# Editing a minibinder against a sigma-70 factor

The target is a DNA-directed RNA polymerase sigma-70 factor from Micromonosporaceae.

Target sequence: MPDQTFDEFVHAALPALSRYAYALTGERAAADDLIQDTLVKVAGAWRRVHRDGSPLAYARTTMLNTYLSAWRIRRRRPVSVPMEVDWPSPDAYGPVDVRDQLRRALDALPRAQRAVLVLGFLDDLSDEEIAAMLDRRPATVRSLRHRGLAALRRQLDSDQVEGGPYARR

Starting binder: MISEEIREAAAVVLALLKLLILFFGGDDEETRERQYKRAKRFREDFMEYLKEEEKKKKKKKRR

Co-folded model of the target and the binder:
């Protein structure tokens, strides 16, 4: 793609970046902030990034590093995000609290474990590609994935014990 | 060879991965199919991880 402008890149990349940001943050407002922060950084590096030929890959890595800088994401995580027990089924949320349970479990993960699950599971990134993005070894990525899955299960079991057998819908 | 406990843990993990696909997965059927295949592979890999963890516990509890 010779001479793609930054604006053209943004329009083409936004659907993928939005999916990643939602999976990482779990909330629309936090995802929008993460996208904005990412794009500001990509814009600042645009000439170099465009020349090197892979602006989407750079944007994904930038988003991941921005997300892993926890102070900004943790401060923006809505503590009062509605654990609305009685949400009015605003989306196709027939089962009560299923989305909230998953979101809480993801929020409890260490950032690197969440990132490995999101990138490795929702995209075609190999362990080697994720390792390069995180500046880690592929064996570490597998270990992070295993620990992330174990932590998700443990977080769900903690919620299930509190609510008993019928807490799950 | 695989204990009931490990089998149950892997089933919970697979269910969690399916929920991730439901809420964060791709918009088209081909992408979701690929994600489901990946979820099954992650479940298998997770069962192997739990088997190795069980072996470590047995080594520590040799009395």
């Amino acid at each position: 793609m010779p001479d793609q402008t930054f604006d053209e890149f943004v329009h083409a990349a936004l659907p993928a970046l939005s999916r990643y940001a939602y999976a990482l943050t779990g909330e629309r407002a936090a995802a929008d902030d993460l996208i904005q922060d990412t794009l500001v950084k990509v814009a600042g590096a645009w000439r170099r990034v465009h020349r090197d030929g892979s602006p989407l890959a750079y944007a994904r890595t930038t988003m991941l590093n921005t997300y892993l800088s926890a102070w900004r994401i943790r401060r923006r995580r809505p503590v009062s995000v509605p654990m609305e027990v009685d949400w009015p089924s605003p989306d196709a949320y027939g089962p009560v609290d299923v989305r909230d349970q998953l979101r809480r479990a993801l929020d409890a993960l260490p950032r690197a474990q969440r990132a490995v699950l999101v990138l490795g599971f929702l995209d075609d990134l190999s362990d080697e590609e994720i390792a390069a993005m995180l500046d880690r070894r592929p064996a570490t990525v597998r270990s992070l994935r295993h620990r992330g899955l174990a932590a998700l299960r443990r977080q769900l079991d903690s919620d299930q014990v509190e609510g008993g057998p019928y807490a799950r819908r | 060879m695989i204990s009931e406990e490990i089998r149950e843990a892997a089933a919970v993990v697979l269910a969690l991965l399916k929920l991730l696909i439901l809420f964060f997965g791709g918009d088209d059927e081909e992408t979701r199919e690929r994600q489901y295949k990946r979820a099954k592979r992650f479940r298998e890999d997770f069962m192997e991880y739990l088997k190795e963890e069980e072996k470590k516990k047995k080594k520590k509890k040799r009395r």

All structures and binding outcomes here are computed predictions, not laboratory measurements.

Mutant 1 is F24Y+Q35L+R38K. In the starting binder, our first incumbent, F24 rests against target Y22, A23 and L106, while Q35 only grazes target F121 and L122. Binder R38 forms a salt bridge with target D124 and hydrogen-bonds to the backbone of G120, F121 and D123. The mutant is predicted to bind worse. It has no reliable placement on the target, so contacts cannot tell us which edit is responsible.

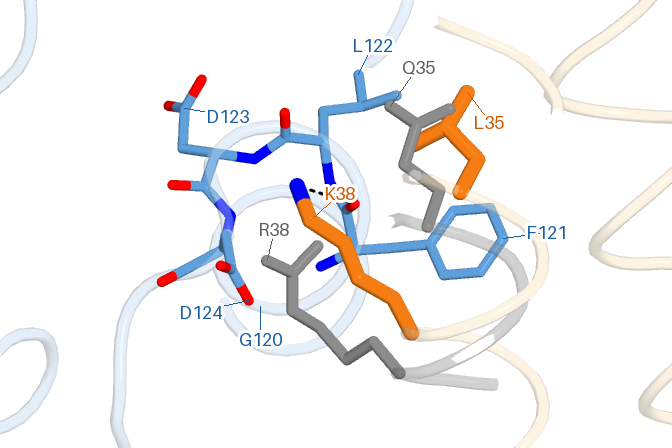
R38K and Q35L near target G120, F121 and D124, with old side chains gray, new ones orange and target residues blue. Each close-up shows one of several predicted models, with close polar atoms joined by dashes; a bond that most other predictions lack is treated as absent in the text.

Mutant 2 is L20V+A39G+D45Q. Binder L20, on helix 1, touches target L102, L106 and F121. On helix 2, A39 also meets target F121, and D45 makes a salt bridge to target R145 and a hydrogen bond to H146. Predicted affinity drops sharply, and no dependable complex emerges. Two nonpolar side chains shrink and a charge disappears, any of which could account for the loss.

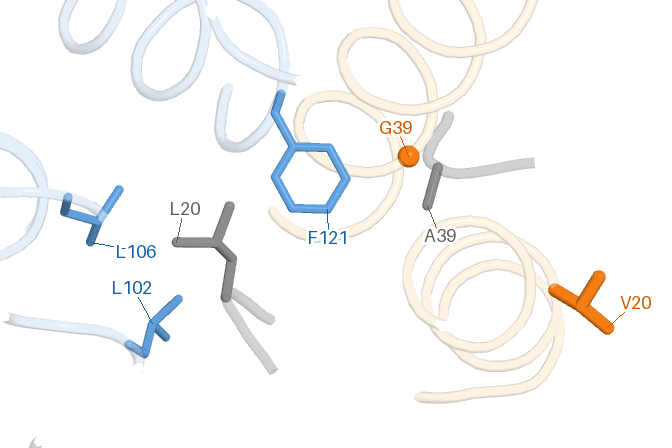
L20V and A39G overlaid on the incumbent's pose, with target L102, L106 and F121.

Mutant 3 is L22Y+F42W+Y49W. Binder L22 has no consistent partner, F42 lies against target G120, F121 and R145, and Y49 leans on target H146. The computed verdict is beneficial, and this becomes the incumbent. W42 keeps the old contacts and adds target L117 and L149, Y22 reaches target P95, and W49 stays on H146, although binder L20 loses target L106. The larger ring at 42 plausibly fills its site better, but the three edits share the credit.

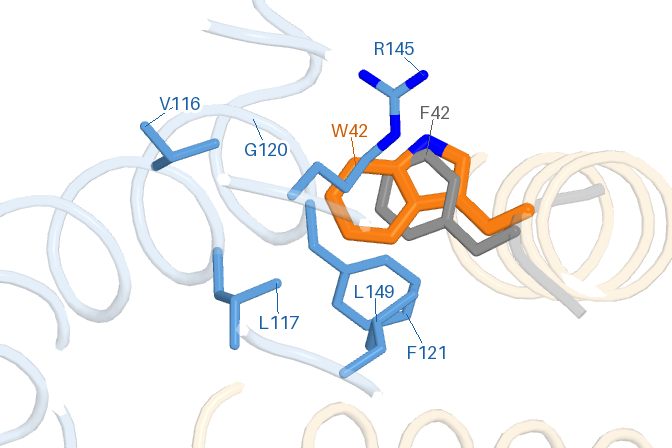
F42W among target L117, G120, F121, R145 and L149.

Mutant 4 is R43K, at a helix 2 position with no lasting target contact. It is predicted to bind about equally well, so the incumbent stays. Lysine finds no partner either, and exchanging positive residues outside the interface probably changes little for the target.

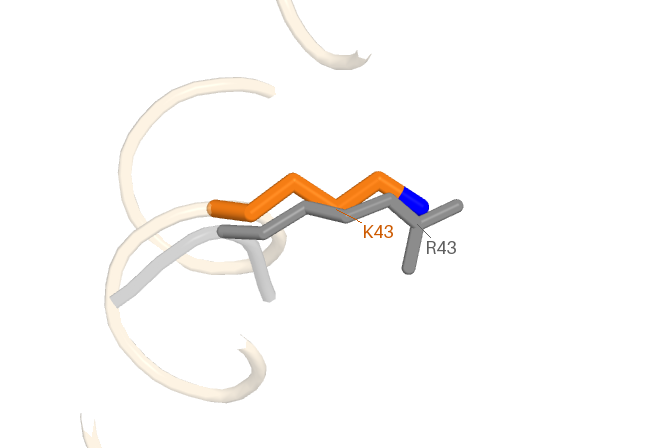
R43K, with no target residue close enough to draw.

Mutant 5 is L16I+R38E+D45E. Binder L16 touches target L152 and L156, while R38 and D45 form salt bridges with target D124 and R145, respectively. Predicted affinity falls steeply, leaving no trustworthy pose. The charge reversal at 38 is a natural suspect, since glutamate should repel target D124, but its effect is not separated from the other edits.

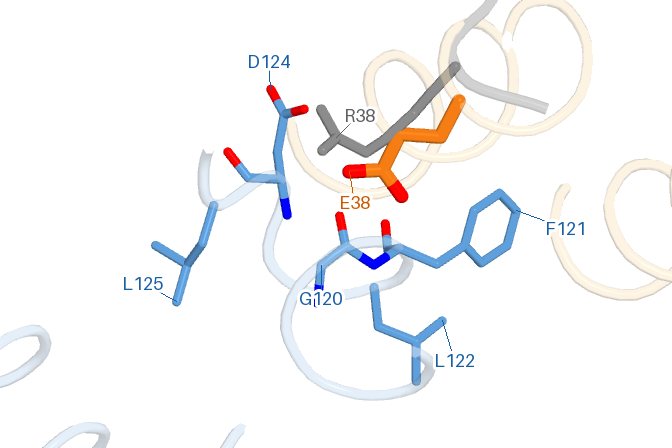
R38E overlaid on the incumbent's pose, near target G120, F121 and D124.

Mutant 6 is Y22F, which removes the hydroxyl from the binder ring touching target P95. The computed verdict is inconsequential, and tyrosine is retained. F22 has no steady partner; elsewhere, binder L20 regains target L106 and R38 stops packing against target F121. The P95 contact therefore seems to be worth little.

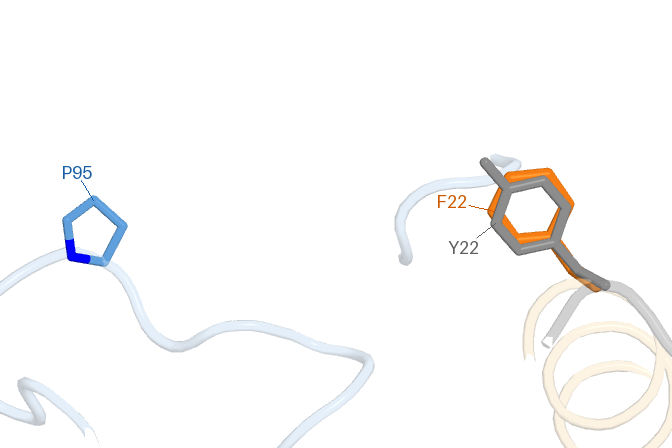
Y22F beside target P95.

Mutant 7 is R38K alone. The arginine pairs with target D124, touches F121 and hydrogen-bonds to the backbone of G120. The mutant is predicted to bind better and becomes the incumbent. Lysine preserves those interactions and adds a hydrogen bond to the backbone of target L125. Binder L20 also picks up target L106, while F24 leaves target A23. A compact charged tip may fit among these backbone oxygens better than arginine's broad one. Notice that mutant 1 contained this same edit: a losing combination can hide a useful change.

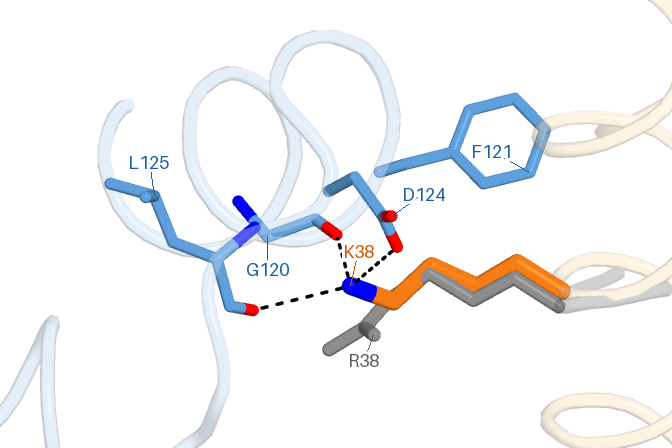
R38K with target G120, F121, D124 and L125.

Mutant 8 is I21V+Y22K+F24Y, all on helix 1. In the current incumbent, I21 touches target F121, Y22 packs and hydrogen-bonds with target Y93, and F24 meets target W87, L102 and L122. Predicted affinity stays about the same, and the edits are not kept. V21 still reaches F121, K22 has no steady partner, and Y24 lies against target A23, L106 and L122. Binder D27 gains a salt bridge to target R19. This end of the helix appears tolerant, though gains and losses could be cancelling.

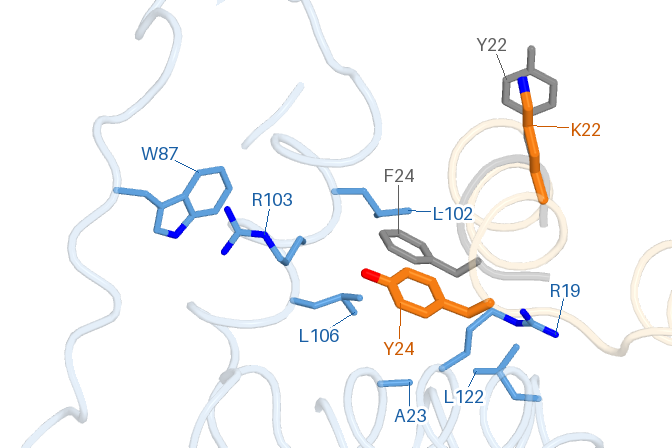
F24Y and Y22K, with target R19, A23, W87, L106 and L122.

Mutant 9 is L20M+D27E+R34G. Binder L20 sits against target L102, L106 and F121, loop residue D27 has no regular contact, and R34 on helix 2 forms a salt bridge with target D124. The computed verdict is detrimental. M20 trades target L106 for V118, E27 remains unengaged, and G34 gives up the salt bridge. The cost could come from the lost charge pair, the altered packing or glycine's tendency to loosen a helix.

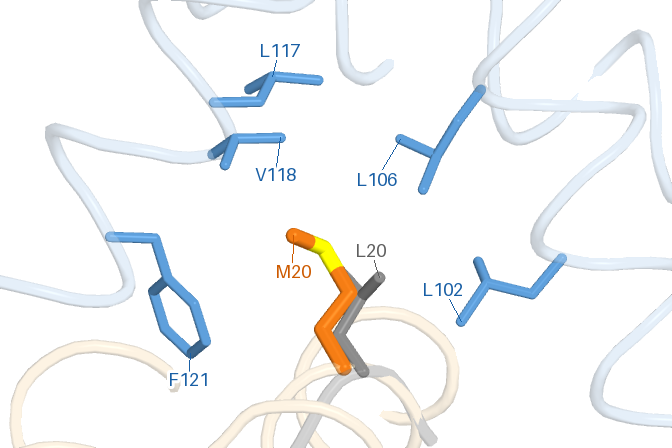
L20M among target L102, L106, V118 and F121.

Mutant 10 is D27G+D45E+F46M. Binder D27 has no steady partner, D45 engages target R145 and H146, and F46 covers target H146, L149 and A150. The mutant is predicted to bind far worse and cannot be placed with confidence. As in mutant 5, D45E accompanies a large loss, hinting that side-chain length matters even when charge is preserved. Losing the ring at 46 is also a plausible cause.

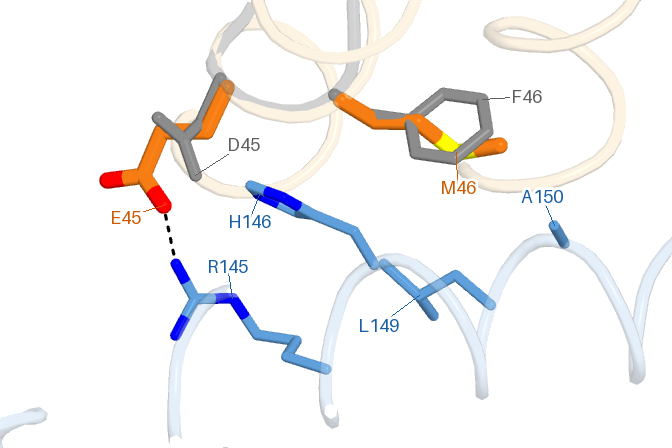
F46M and D45E beside target R145, H146, L149 and A150.

Mutant 11 is V13H, replacing a helix 1 valine that touches target L149. Predicted affinity goes far down. Histidine makes no stable contact, and the binder shifts: A9 loses target R153, and L16 exchanges target R153 and L156 for L149. New contacts from binder F23 and F24 do not compensate. A larger, more polar ring probably cannot sit where valine does, and so displaces the helix.

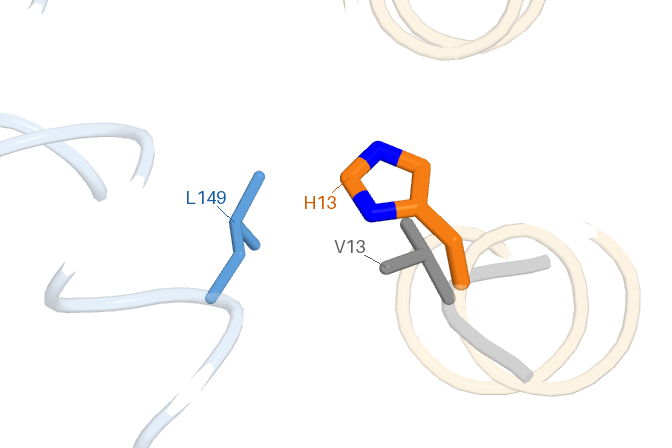
V13H beside target L149.

Mutant 12 is I21W+A39Y+F46M. Binder I21 and A39 approach target F121 from different helices, while F46 lies over target H146, L149 and A150. The computed verdict is strongly detrimental, with no credible bound arrangement. Two bulky rings may overcrowd the space around F121. However, F46M also appears in mutant 10 and could contribute to both losses.

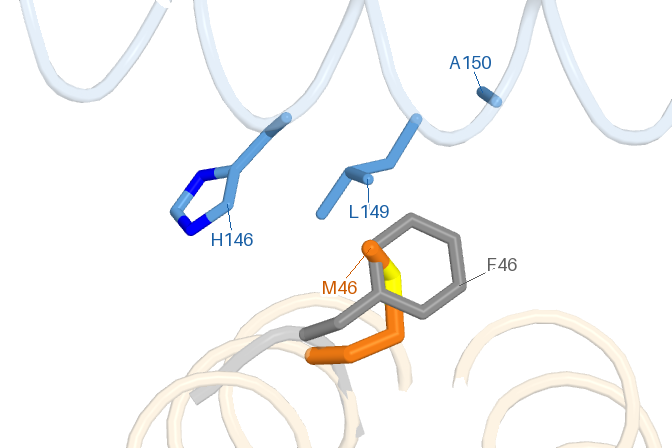
F46M overlaid on the incumbent's pose, with target H146, L149 and A150.

Mutant 13 is L20R, at the leucine nestled against target L102, L106 and F121. It is predicted to bind far worse, and its position on the target is uncertain. Arginine would bring a charge into a nonpolar patch, shedding water without gaining a salt bridge there. This single edit supports the importance of position 20, which mutants 2 and 9 could only suggest.

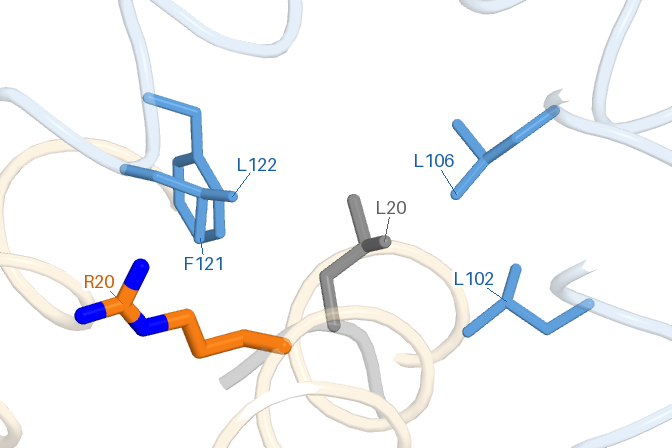
L20R overlaid on the incumbent's pose, with target L102, L106, F121 and L122.

Mutant 14 is L16Y, at the helix 1 leucine touching target L152, R153 and L156. Predicted affinity goes down. Tyrosine loses R153 but keeps both leucines, reaches target L102 and A105, and hydrogen-bonds to the L102 backbone. These added contacts do not explain the decline. Perhaps the ring is too bulky to sit comfortably, a reminder that touching more does not guarantee fitting better.

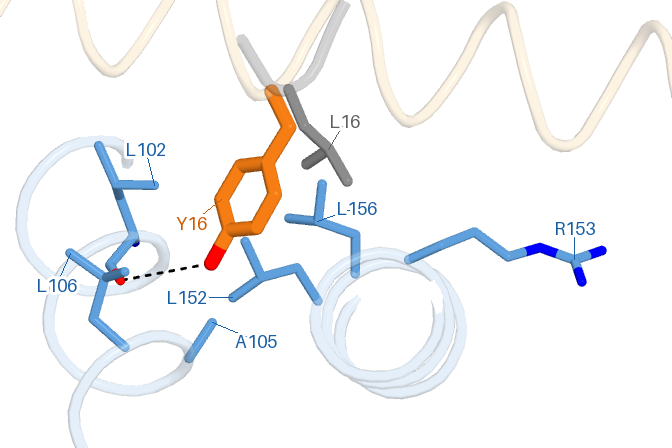
L16Y among target L102, A105, L152, R153 and L156.

Mutant 15 is L16I+I21L. Binder L16 meets target L152, R153 and L156, and I21 meets target F121. The computed verdict is beneficial, and both edits pass into the incumbent. Each residue keeps its partners, while the pose shifts and binder L20 loses target L106. Leucine and isoleucine differ only in branching, so a subtly better fit is a reasonable guess, though neither edit can be credited alone.

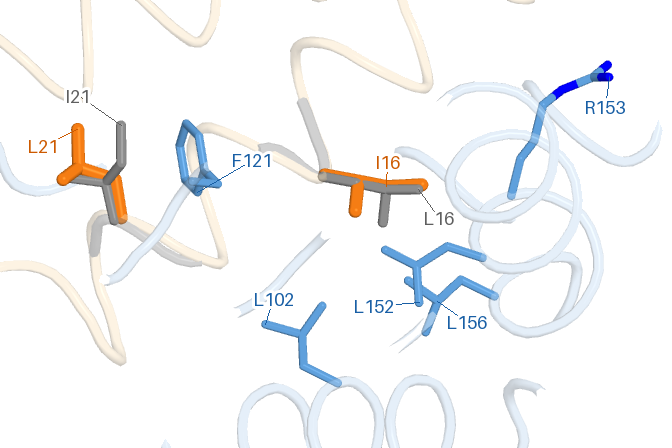
L16I and I21L near target F121, L152, R153 and L156, with the old binder overlaid on the new pose.

Mutant 16 is G26P, in the loop between the binder's helices, where glycine makes no sustained target contact. The mutant is predicted to bind better and takes over as incumbent. Proline has no steady partner either, but the pose adjusts: binder L20 recovers target L106, Q35 meets target D124, and L19 leaves target V98. A stiffer loop may help indirectly by positioning the helices.

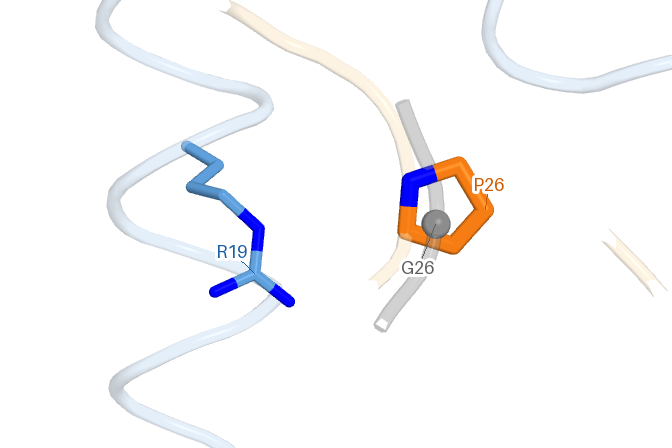
G26P near target R19, with the old binder overlaid on the new pose.

Mutant 17 is A39E, at the helix 2 alanine facing target F121. Predicted affinity drops a long way, so alanine stays. Glutamate still touches F121; binder K38 gains that contact too, L19 returns to target V98, and Q35 loses target D124. The likely penalty is a larger, charged side chain pressed against a nonpolar ring.

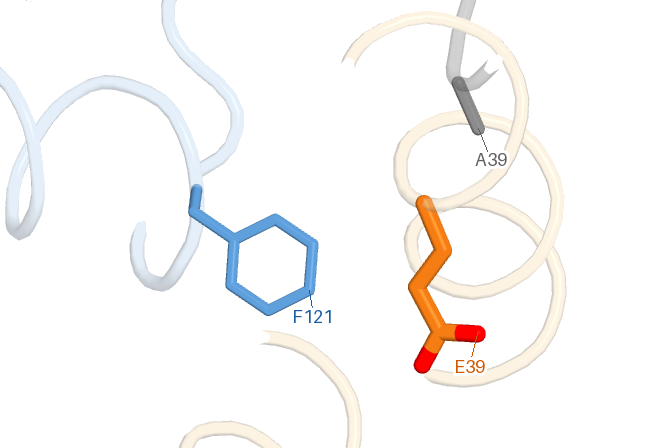
A39E beside target F121.

The best design overall is mutant 16, which is predicted to bind far better than the start and has a confidently modelled interface. It carries L16I+I21L+L22Y+G26P+R38K+F42W+Y49W.

Final binder: MISEEIREAAAVVLAILKLLLYFFGPDDEETRERQYKKAKRWREDFMEWLKEEEKKKKKKKRR

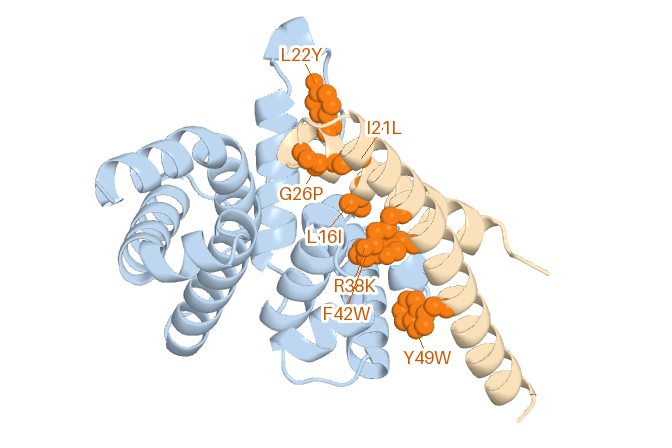
The final complex, with the target pale blue, the binder pale orange and side chains that differ from the start as orange spheres.

For this target, the predictions favor a closely fitted nonpolar face. Binder L17, L20, L21, A39 and W42 surround target F121, while V13, I16 and F46 cover the target helix from L149 to L156. They favor medium aliphatic side chains at 16, 20 and 21, small nonpolar ones at 13 and 39, and proline in the loop at 26. The best design has aromatic rings at 42, 46 and 49, although these positions are edited only in combinations.

Around that face, the predictions favor complementary charges: lysine at 38 for target D124 and the nearby backbone and, less certainly, R34 for the same aspartate and D45 for target R145 and H146. Binder positions 22 and 43 appear forgiving. The edits to avoid are those that bring charge or bulk into the snug nonpolar sites, as V13H, L16Y, L20R and A39E do.